# Reshaping a minibinder's interface with a Sphingomonas nucleotidyltransferase family protein

Target sequence: MKVAAVLLAAGRSDRFTDGDKLAALLGDLPLGLHAARTLTSLPLDRHIVVTGSGGMAWPDFTVVPNDRRDAGMAKSIALGVSAARRADIDAVLIALADMPFVSVAHLERLVARYRGPDTMVASSDGIFRMPPALFGATWFDTLETLSNDRGARAILEQAEIVLANPAELQDVDRVADLEAAKGRFPE

Starting minibinder: MTAEELLAELREIMPRLRKMQAEAEGGDDDYTEQEVHDFFQGFPDDPLFQEFMRLYKEYREAGQ

Co-folded model of the target and the binder:
Amino acid sequence: MKVAAVLLAAGRSDRFTDGDKLAALLGDLPLGLHAARTLTSLPLDRHIVVTGSGGMAWPDFTVVPNDRRDAGMAKSIALGVSAARRADIDAVLIALADMPFVSVAHLERLVARYRGPDTMVASSDGIFRMPPALFGATWFDTLETLSNDRGARAILEQAEIVLANPAELQDVDRVADLEAAKGRFPE
Amino acid sequence: MTAEELLAELREIMPRLRKMQAEAEGGDDDYTEQEVHDFFQGFPDDPLFQEFMRLYKEYREAGQ
């Protein structure tokens, strides 16, 4: 079974007042590179990142640009899945670059739920389903044709869940979120 | 409150919000958690929804 990571990094920093959110330091790495490092530590077949207009480097990732200013998560998902499909991939693991705290163990549990092309598994904090999520190849056409971000969220309602502590699924959206997140890096 | 206690509170409130949505729309009480959340984005001042969102924020913070 061949798995591609699809890291969504094209989100706008509209509520982040100190420039490019993903480039801001969290501990010893830019925010976006925490999720990237976790994904590259997994023995996956491809690592794809869908980027916006920022100038960050993404070591060990194939970069797929999504440079439309109004592009939503749905467009980024479609671009990443299209790239994975061209690489003969059986499943995609979709993750968000602004979720820096997802553990390797959690991602391994998601991938371990693969049961065939119709697999769909989402993370959950016990209330909601959310990325990171694993999709078998049956879902690739649907993922490539999502029309808006509501549709992207709605597809996950069908997913099996793997529970994570809410802290693992915390995202960073504002400068205050980044400052709070710094307390979680004791080194 | 502990994360376990907060989760229990959230799970108690969710069916109440779901029922309010069903009454408002004249529908069945079978909405998903995300559908309930999306519905109440149109009623952000509802006291029960505000309590849910306050507890959910605390729940996310308690897990760190």
């Amino acid at each position: 079974m061949k798995v591609a990571a699809v890291l969504l990094a094209a989100g706008r920093s509209d509520r982040f007042t100190d420039g490019d959110k993903l480039a801001a330091l969290l501990g010893d790495l830019p925010l976006g590179l925490h999720a990237a490092r976790t994904l590259t530590s997994l023995p996956l077949d491809r690592h794809i990142v869908v980027t916006g207009s920022g100038g960050m480097a993404w070591p060990d990732f194939t970069v797929v640009p999504n440079d439309r200013r109004d592009a939503g998560m749905a467009k980024s998902i479609a671009l990443g899945v299209s790239a994975a499909r061209r690489a003969d991939i059986d499943a995609v693991l979709i993750a968000l670059a602004d979720m820096p705290f997802v553990s390797v163990a959690h991602l391994e549990r998601l991938v371990a739920r693969y049961r065939g092309p119709d697999t769909m598994v989402a993370s959950s904090d016990g209330i909601f389903r959310m990325p990171p999520a694993l999709f078998g190849a049956t879902w690739f056409d649907t993922l490539e044709t999502l029309s808006n971000d509501r549709g992207a969220r709605a597809i996950l309602e069908q997913a099996e869940i793997v529970l994570a502590n809410p802290a693992e699924l915390q995202d960073v959206d504002r400068v205050a979120d980044l400052e709070a997140a710094k307390g979680r890096f004791p080194e | 409150m502990t994360a376990e206690e907060l989760l229990a509170e959230l799970r108690e409130i969710m069916p109440r919000l779901r029922k309010m949505q069903a009454e408002a729309e004249g529908g069945d009480d079978d909405y998903t958690e995300q559908e309930v959340h999306d519905f109440f984005q149109g009623f952000p001042d509802d006291p029960l929804f505000q309590e849910f969102m306050r507890l959910y924020k605390e729940y996310r913070e308690a897990g760190q």

The site centered on a target loop running from D125 to M130. Binder residues L7, L10 and Y56 packed against its I127, while E33, H37, F52 and Y56 surrounded its F128. Nearby lay the target's helical residues R153, E157 and P166.

All structures and binding outcomes here came from computation, and none was tested experimentally. Each variant was compared with the parent sequence, the best design up to that point. Mutations always refer to the binder.

## Around the target's D125, I127 and F128

The first variant combined R to I at position 11 with Y to K at position 56, and the predicted effect was strongly negative. No reliable pose emerged. In the parent, R11 had hydrogen-bonded to the target's G126 backbone, while Y56, in helix 3, had both bonded to D125 and packed on the loop. Lysine could offer D125 a charge, but no ring for packing.

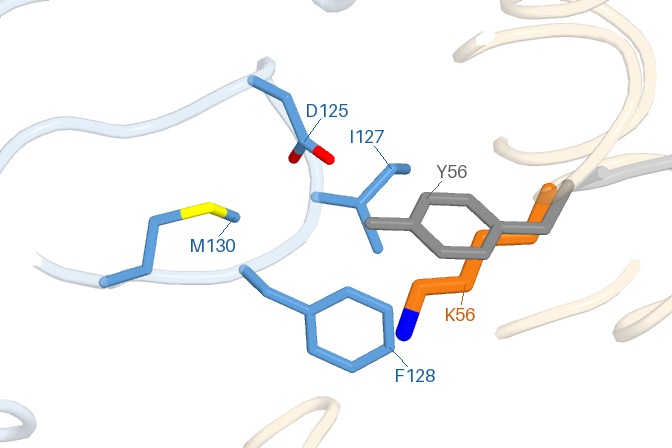
Y to K at position 56, laid onto the parent's pose near target D125, I127 and F128, with the old side chain gray, the new one orange and target residues blue. Only one of the repeated predictions is pictured each time, with dashes for its possible hydrogen bonds; the description keeps to bonds found in a majority of the models.

L to K at position 7 with Y to H at position 56 was predicted to be very damaging. The binder could not be placed with confidence. Lysine brought charge to a helix 1 position that had touched the target's hydrophobic I127, and histidine may have been too short to replace tyrosine.

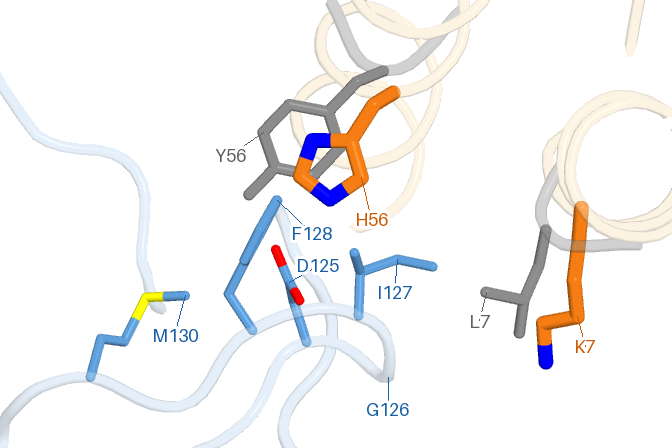
The mutations to K7 and H56, overlaid on the parent's pose beside target D125, I127 and F128.

Q to V at position 34 with Y to N at position 56 was predicted to be severely harmful, and the pose was again uncertain. Q34 had only grazed the target, so losing the well-connected Y56 seemed the likelier cause.

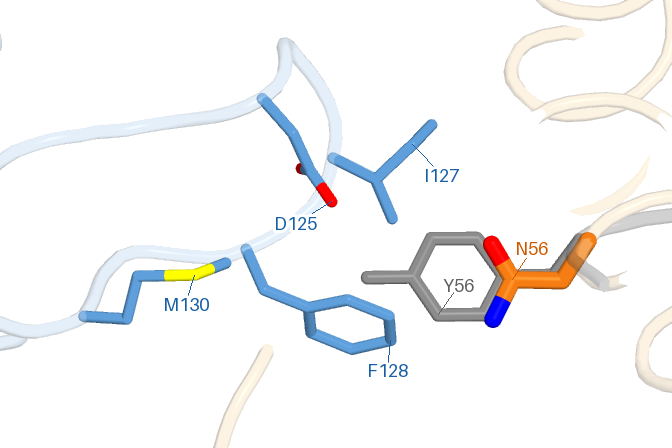
Y to N at position 56, overlaid on the parent's pose near target D125, I127 and F128.

For L to I at position 10 with F to W at position 52, the predicted effect was sharply negative. L10 had packed on the target's I127 and F52 on F128, but the variant had no dependable pose. Both replacements were hydrophobic, suggesting that shape mattered too.

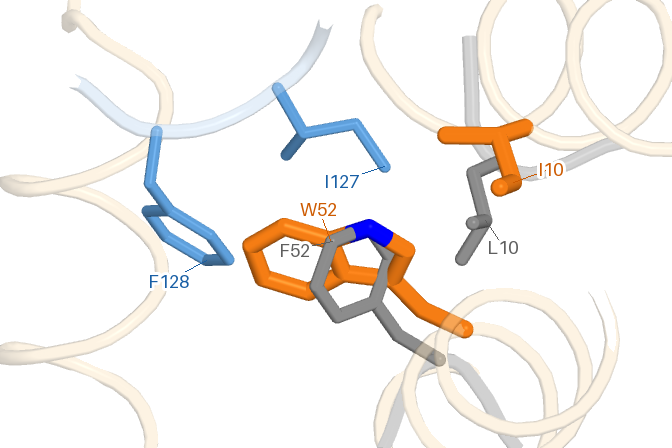
The mutations to I10 and W52 beside target I127 and F128.

E to L at position 33 with Y to D at position 59 was predicted to be highly damaging, leaving the binding mode unresolved. E33 had rested on the target's F128. Y59 had packed on D125 and P166 and bonded to the D125 backbone, so aspartate there may have lost packing and repelled D125.

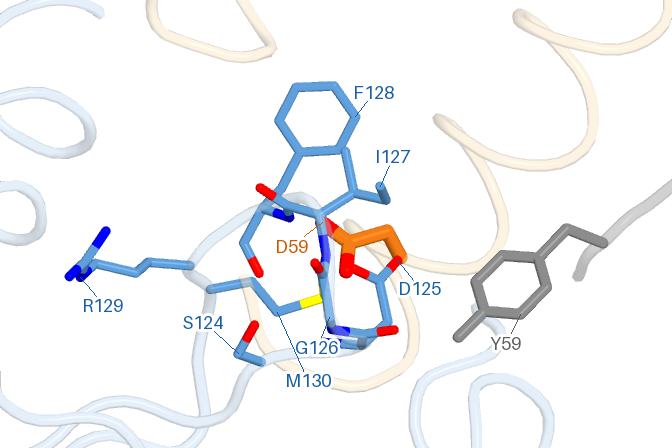
Y to D at position 59, overlaid on the parent's pose beside target residues S124 to M130.

## Helix 2 and the margins of the site

Q to A at position 34 with D to W at position 38 was predicted to be harmful. Both helix 2 positions went from marginal contact to packing, A34 on the target's E157 and W38 on R150. These added contacts did not explain the decline.

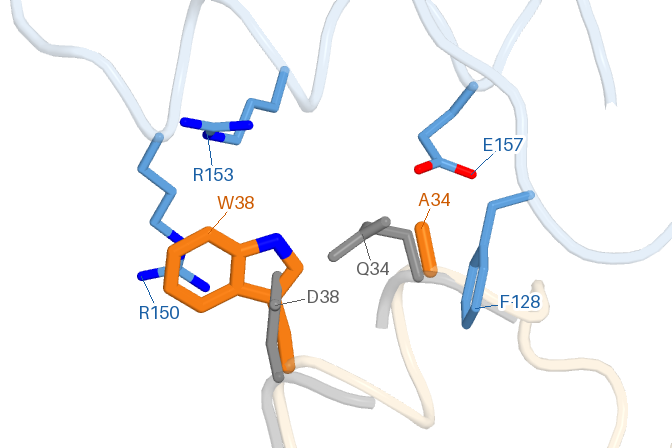
The mutations to A34 and W38 near target F128, R150, R153 and E157.

F to L at position 52 with Q to A at position 64 had a strongly negative predicted effect. No trustworthy pose remained. The pair removed an aromatic ring from beside the target's F128 and shortened the terminal side chain that had touched R184. Either could have mattered.

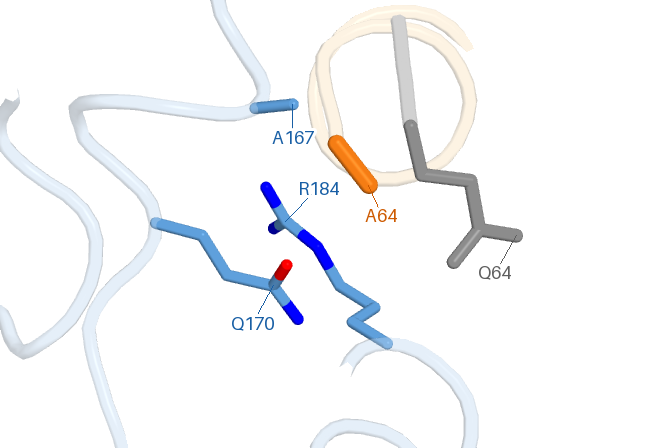
Q to A at position 64, overlaid on the parent's pose near target A167, Q170 and R184.

E to K at position 9 with T to S at position 32 was predicted to be tolerated, with essentially no change. Position 9 had no steady target contact with either charge. In the loop before helix 2, S32 kept threonine's packing on the target's E157 and added a hydrogen bond to it. The parent was retained.

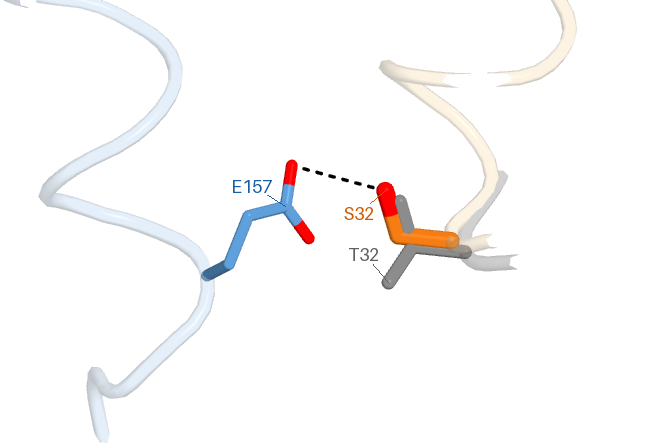
T to S at position 32 beside target E157.

E to Q at position 33 with Y to P at position 59 was predicted to be very harmful and gave no credible pose. Glutamine preserved the size of the side chain beside the target's F128. Proline, however, could not supply tyrosine's hydrogen bond to D125 and may have distorted helix 3.

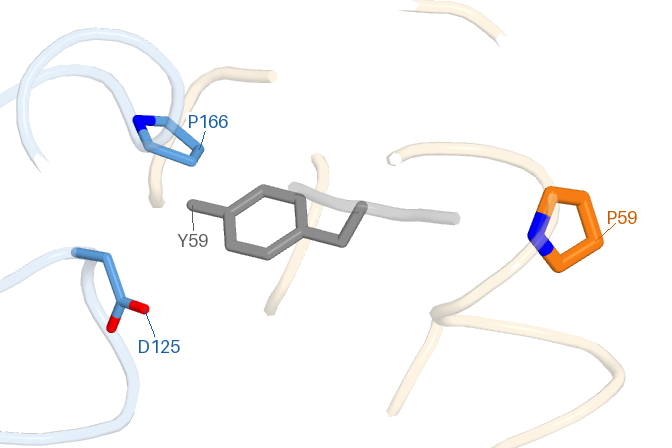
Y to P at position 59, overlaid on the parent's pose near target D125 and P166.

The predicted effect of E to F at position 33 with Q to Y at position 34 was heavily negative. The binder's placement became uncertain, perhaps because two adjacent rings crowded the space around the target's F128.

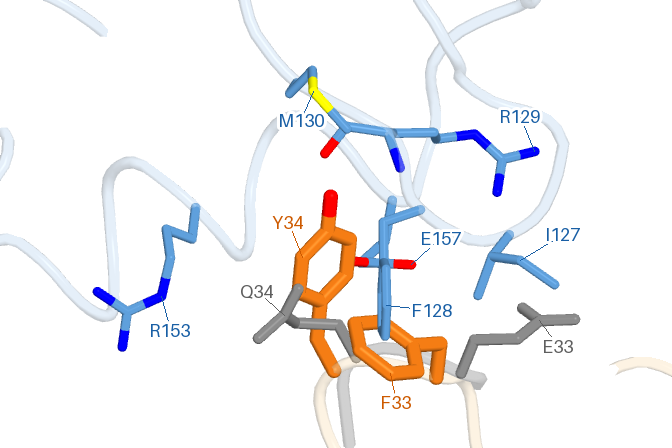
The mutations to F33 and Y34, overlaid on the parent's pose near target F128, R153 and E157.

P to A at position 15 with Q to R at position 34 was predicted to be advantageous. Where glutamine had only brushed the target, R34 packed on F128 and hydrogen-bonded to the R129 backbone. Position 15 still made no steady contact, but its neighbor M14 now reached F128, possibly because removing proline regularized helix 1. Either mutation could have contributed, and both entered the parent sequence.

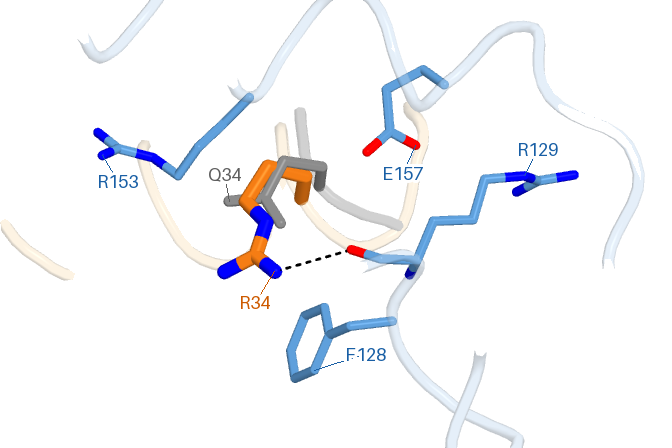
Q to R at position 34 among target F128, R129, R153 and E157.

## Helix 3 and the target's P166 region

D to E at position 38 with Y to F at position 59 was predicted to be damaging. In the new parent, D38 had formed a salt bridge with the target's R150, which E38 hardly touched. F59 still packed on D125 and P166 but lacked the hydroxyl that had bonded to the D125 backbone. Either loss could have been responsible.

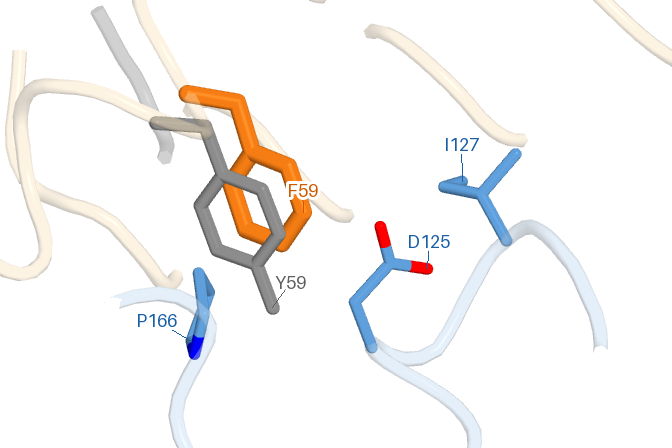
Y to F at position 59 near target D125, I127 and P166.

Y to W at position 59 with R to F at position 60 had a markedly negative predicted effect, with no convincing pose. Tryptophan may have fitted poorly against the target's D125 and P166. Phenylalanine could reproduce neither R60's salt bridge with D171 nor its hydrogen bond to the L169 backbone.

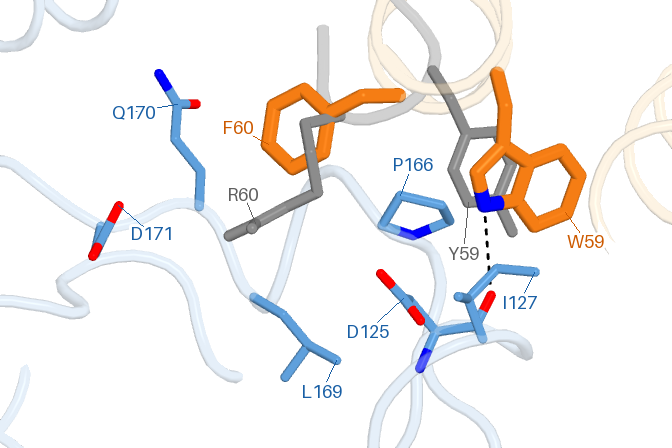
The mutations to W59 and F60 near target D125, P166, L169 and D171.

R to I at position 60 with Q to D at position 64 was predicted to be harmless but brought no gain, so the parent stayed. I60 traded arginine's polar bonds for packing on the target's P166 and Q170, while position 64 remained peripheral. The D38 bridge to R150 and Y56's contact with I127 also disappeared. Neither salt bridge therefore seemed essential.

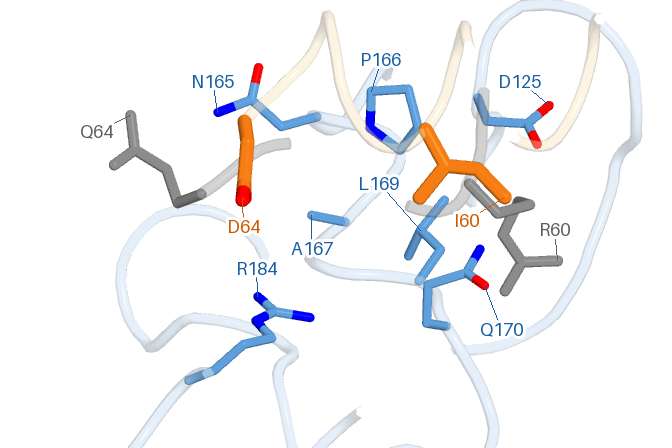
The mutations to I60 and D64 near target P166, A167, Q170 and R184.

## Helices 1 and 2 at the target's I127 and F128

L to I at position 10 with E to R at position 33 was predicted to be severely damaging. No pose was reliable. Arginine removed a negative charge near the target's E157 but added bulk beside F128. Isoleucine may also have disturbed the packing on I127, having now appeared in two poorly predicted variants.

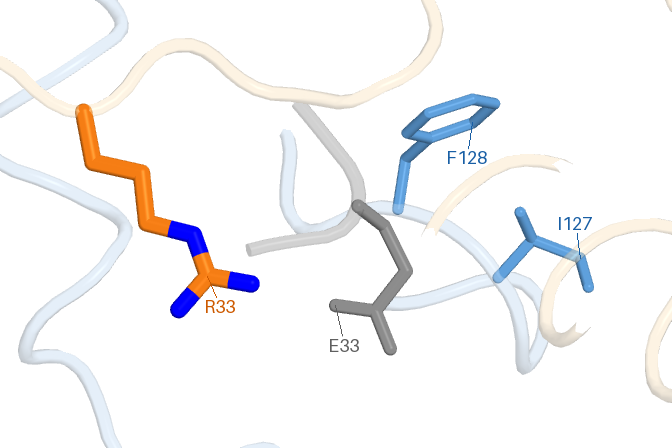
E to R at position 33, overlaid on the parent's pose beside target I127 and F128.

R to Q at position 11 with E to S at position 33 was predicted to be helpful, and both mutations were kept. S33 still packed on the target's F128, gained a hydrogen bond to the I127 backbone and no longer set a like charge near E157. Binder F52 also reached I127. Q11 gave up the bond to G126, and D38 lost its bridge to R150. A closer fit around serine was a plausible explanation, although neither mutation was tested alone.

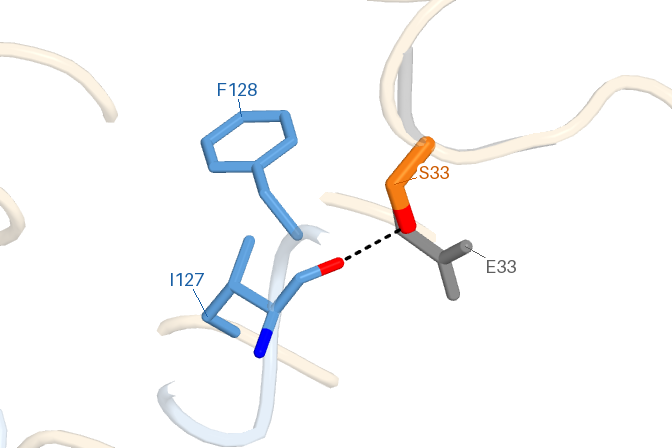
E to S at position 33 beside target I127 and F128.

## What the predictions favor at this site

The best design carried Q11, A15, S33 and R34. It had a confidently modelled interface and was predicted to bind far better than the starting minibinder.

Final sequence: MTAEELLAELQEIMARLRKMQAEAEGGDDDYTSREVHDFFQGFPDDPLFQEFMRLYKEYREAGQ

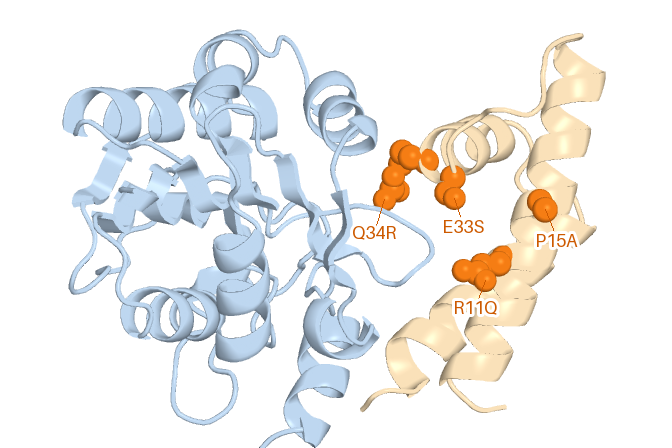
The whole final complex, with the target pale blue, the binder pale orange and side chains that differ from the start as orange spheres.

The predictions favored enclosing the target's I127 and F128 with hydrophobic and aromatic side chains: binder L7, L10, M14, H37, F52 and Y56. Tyrosine suited positions 56 and 59, combining packing with hydrogen bonds to D125. The best combination also had a small hydroxyl side chain at 33, alanine in place of proline at 15 and a long side chain at 34. In the final model, R34 packed on the target's F128 and E157, despite the like charge of R153 nearby.

Positions 9, 32, 60 and 64 tolerated some change, and the hydrogen bond from position 11 appeared dispensable. The predictions argued against replacing either tyrosine, reshaping L10 or F52, charging position 7 or adding bulk at 33. Because every mutation came with a partner, these preferences remained inferences.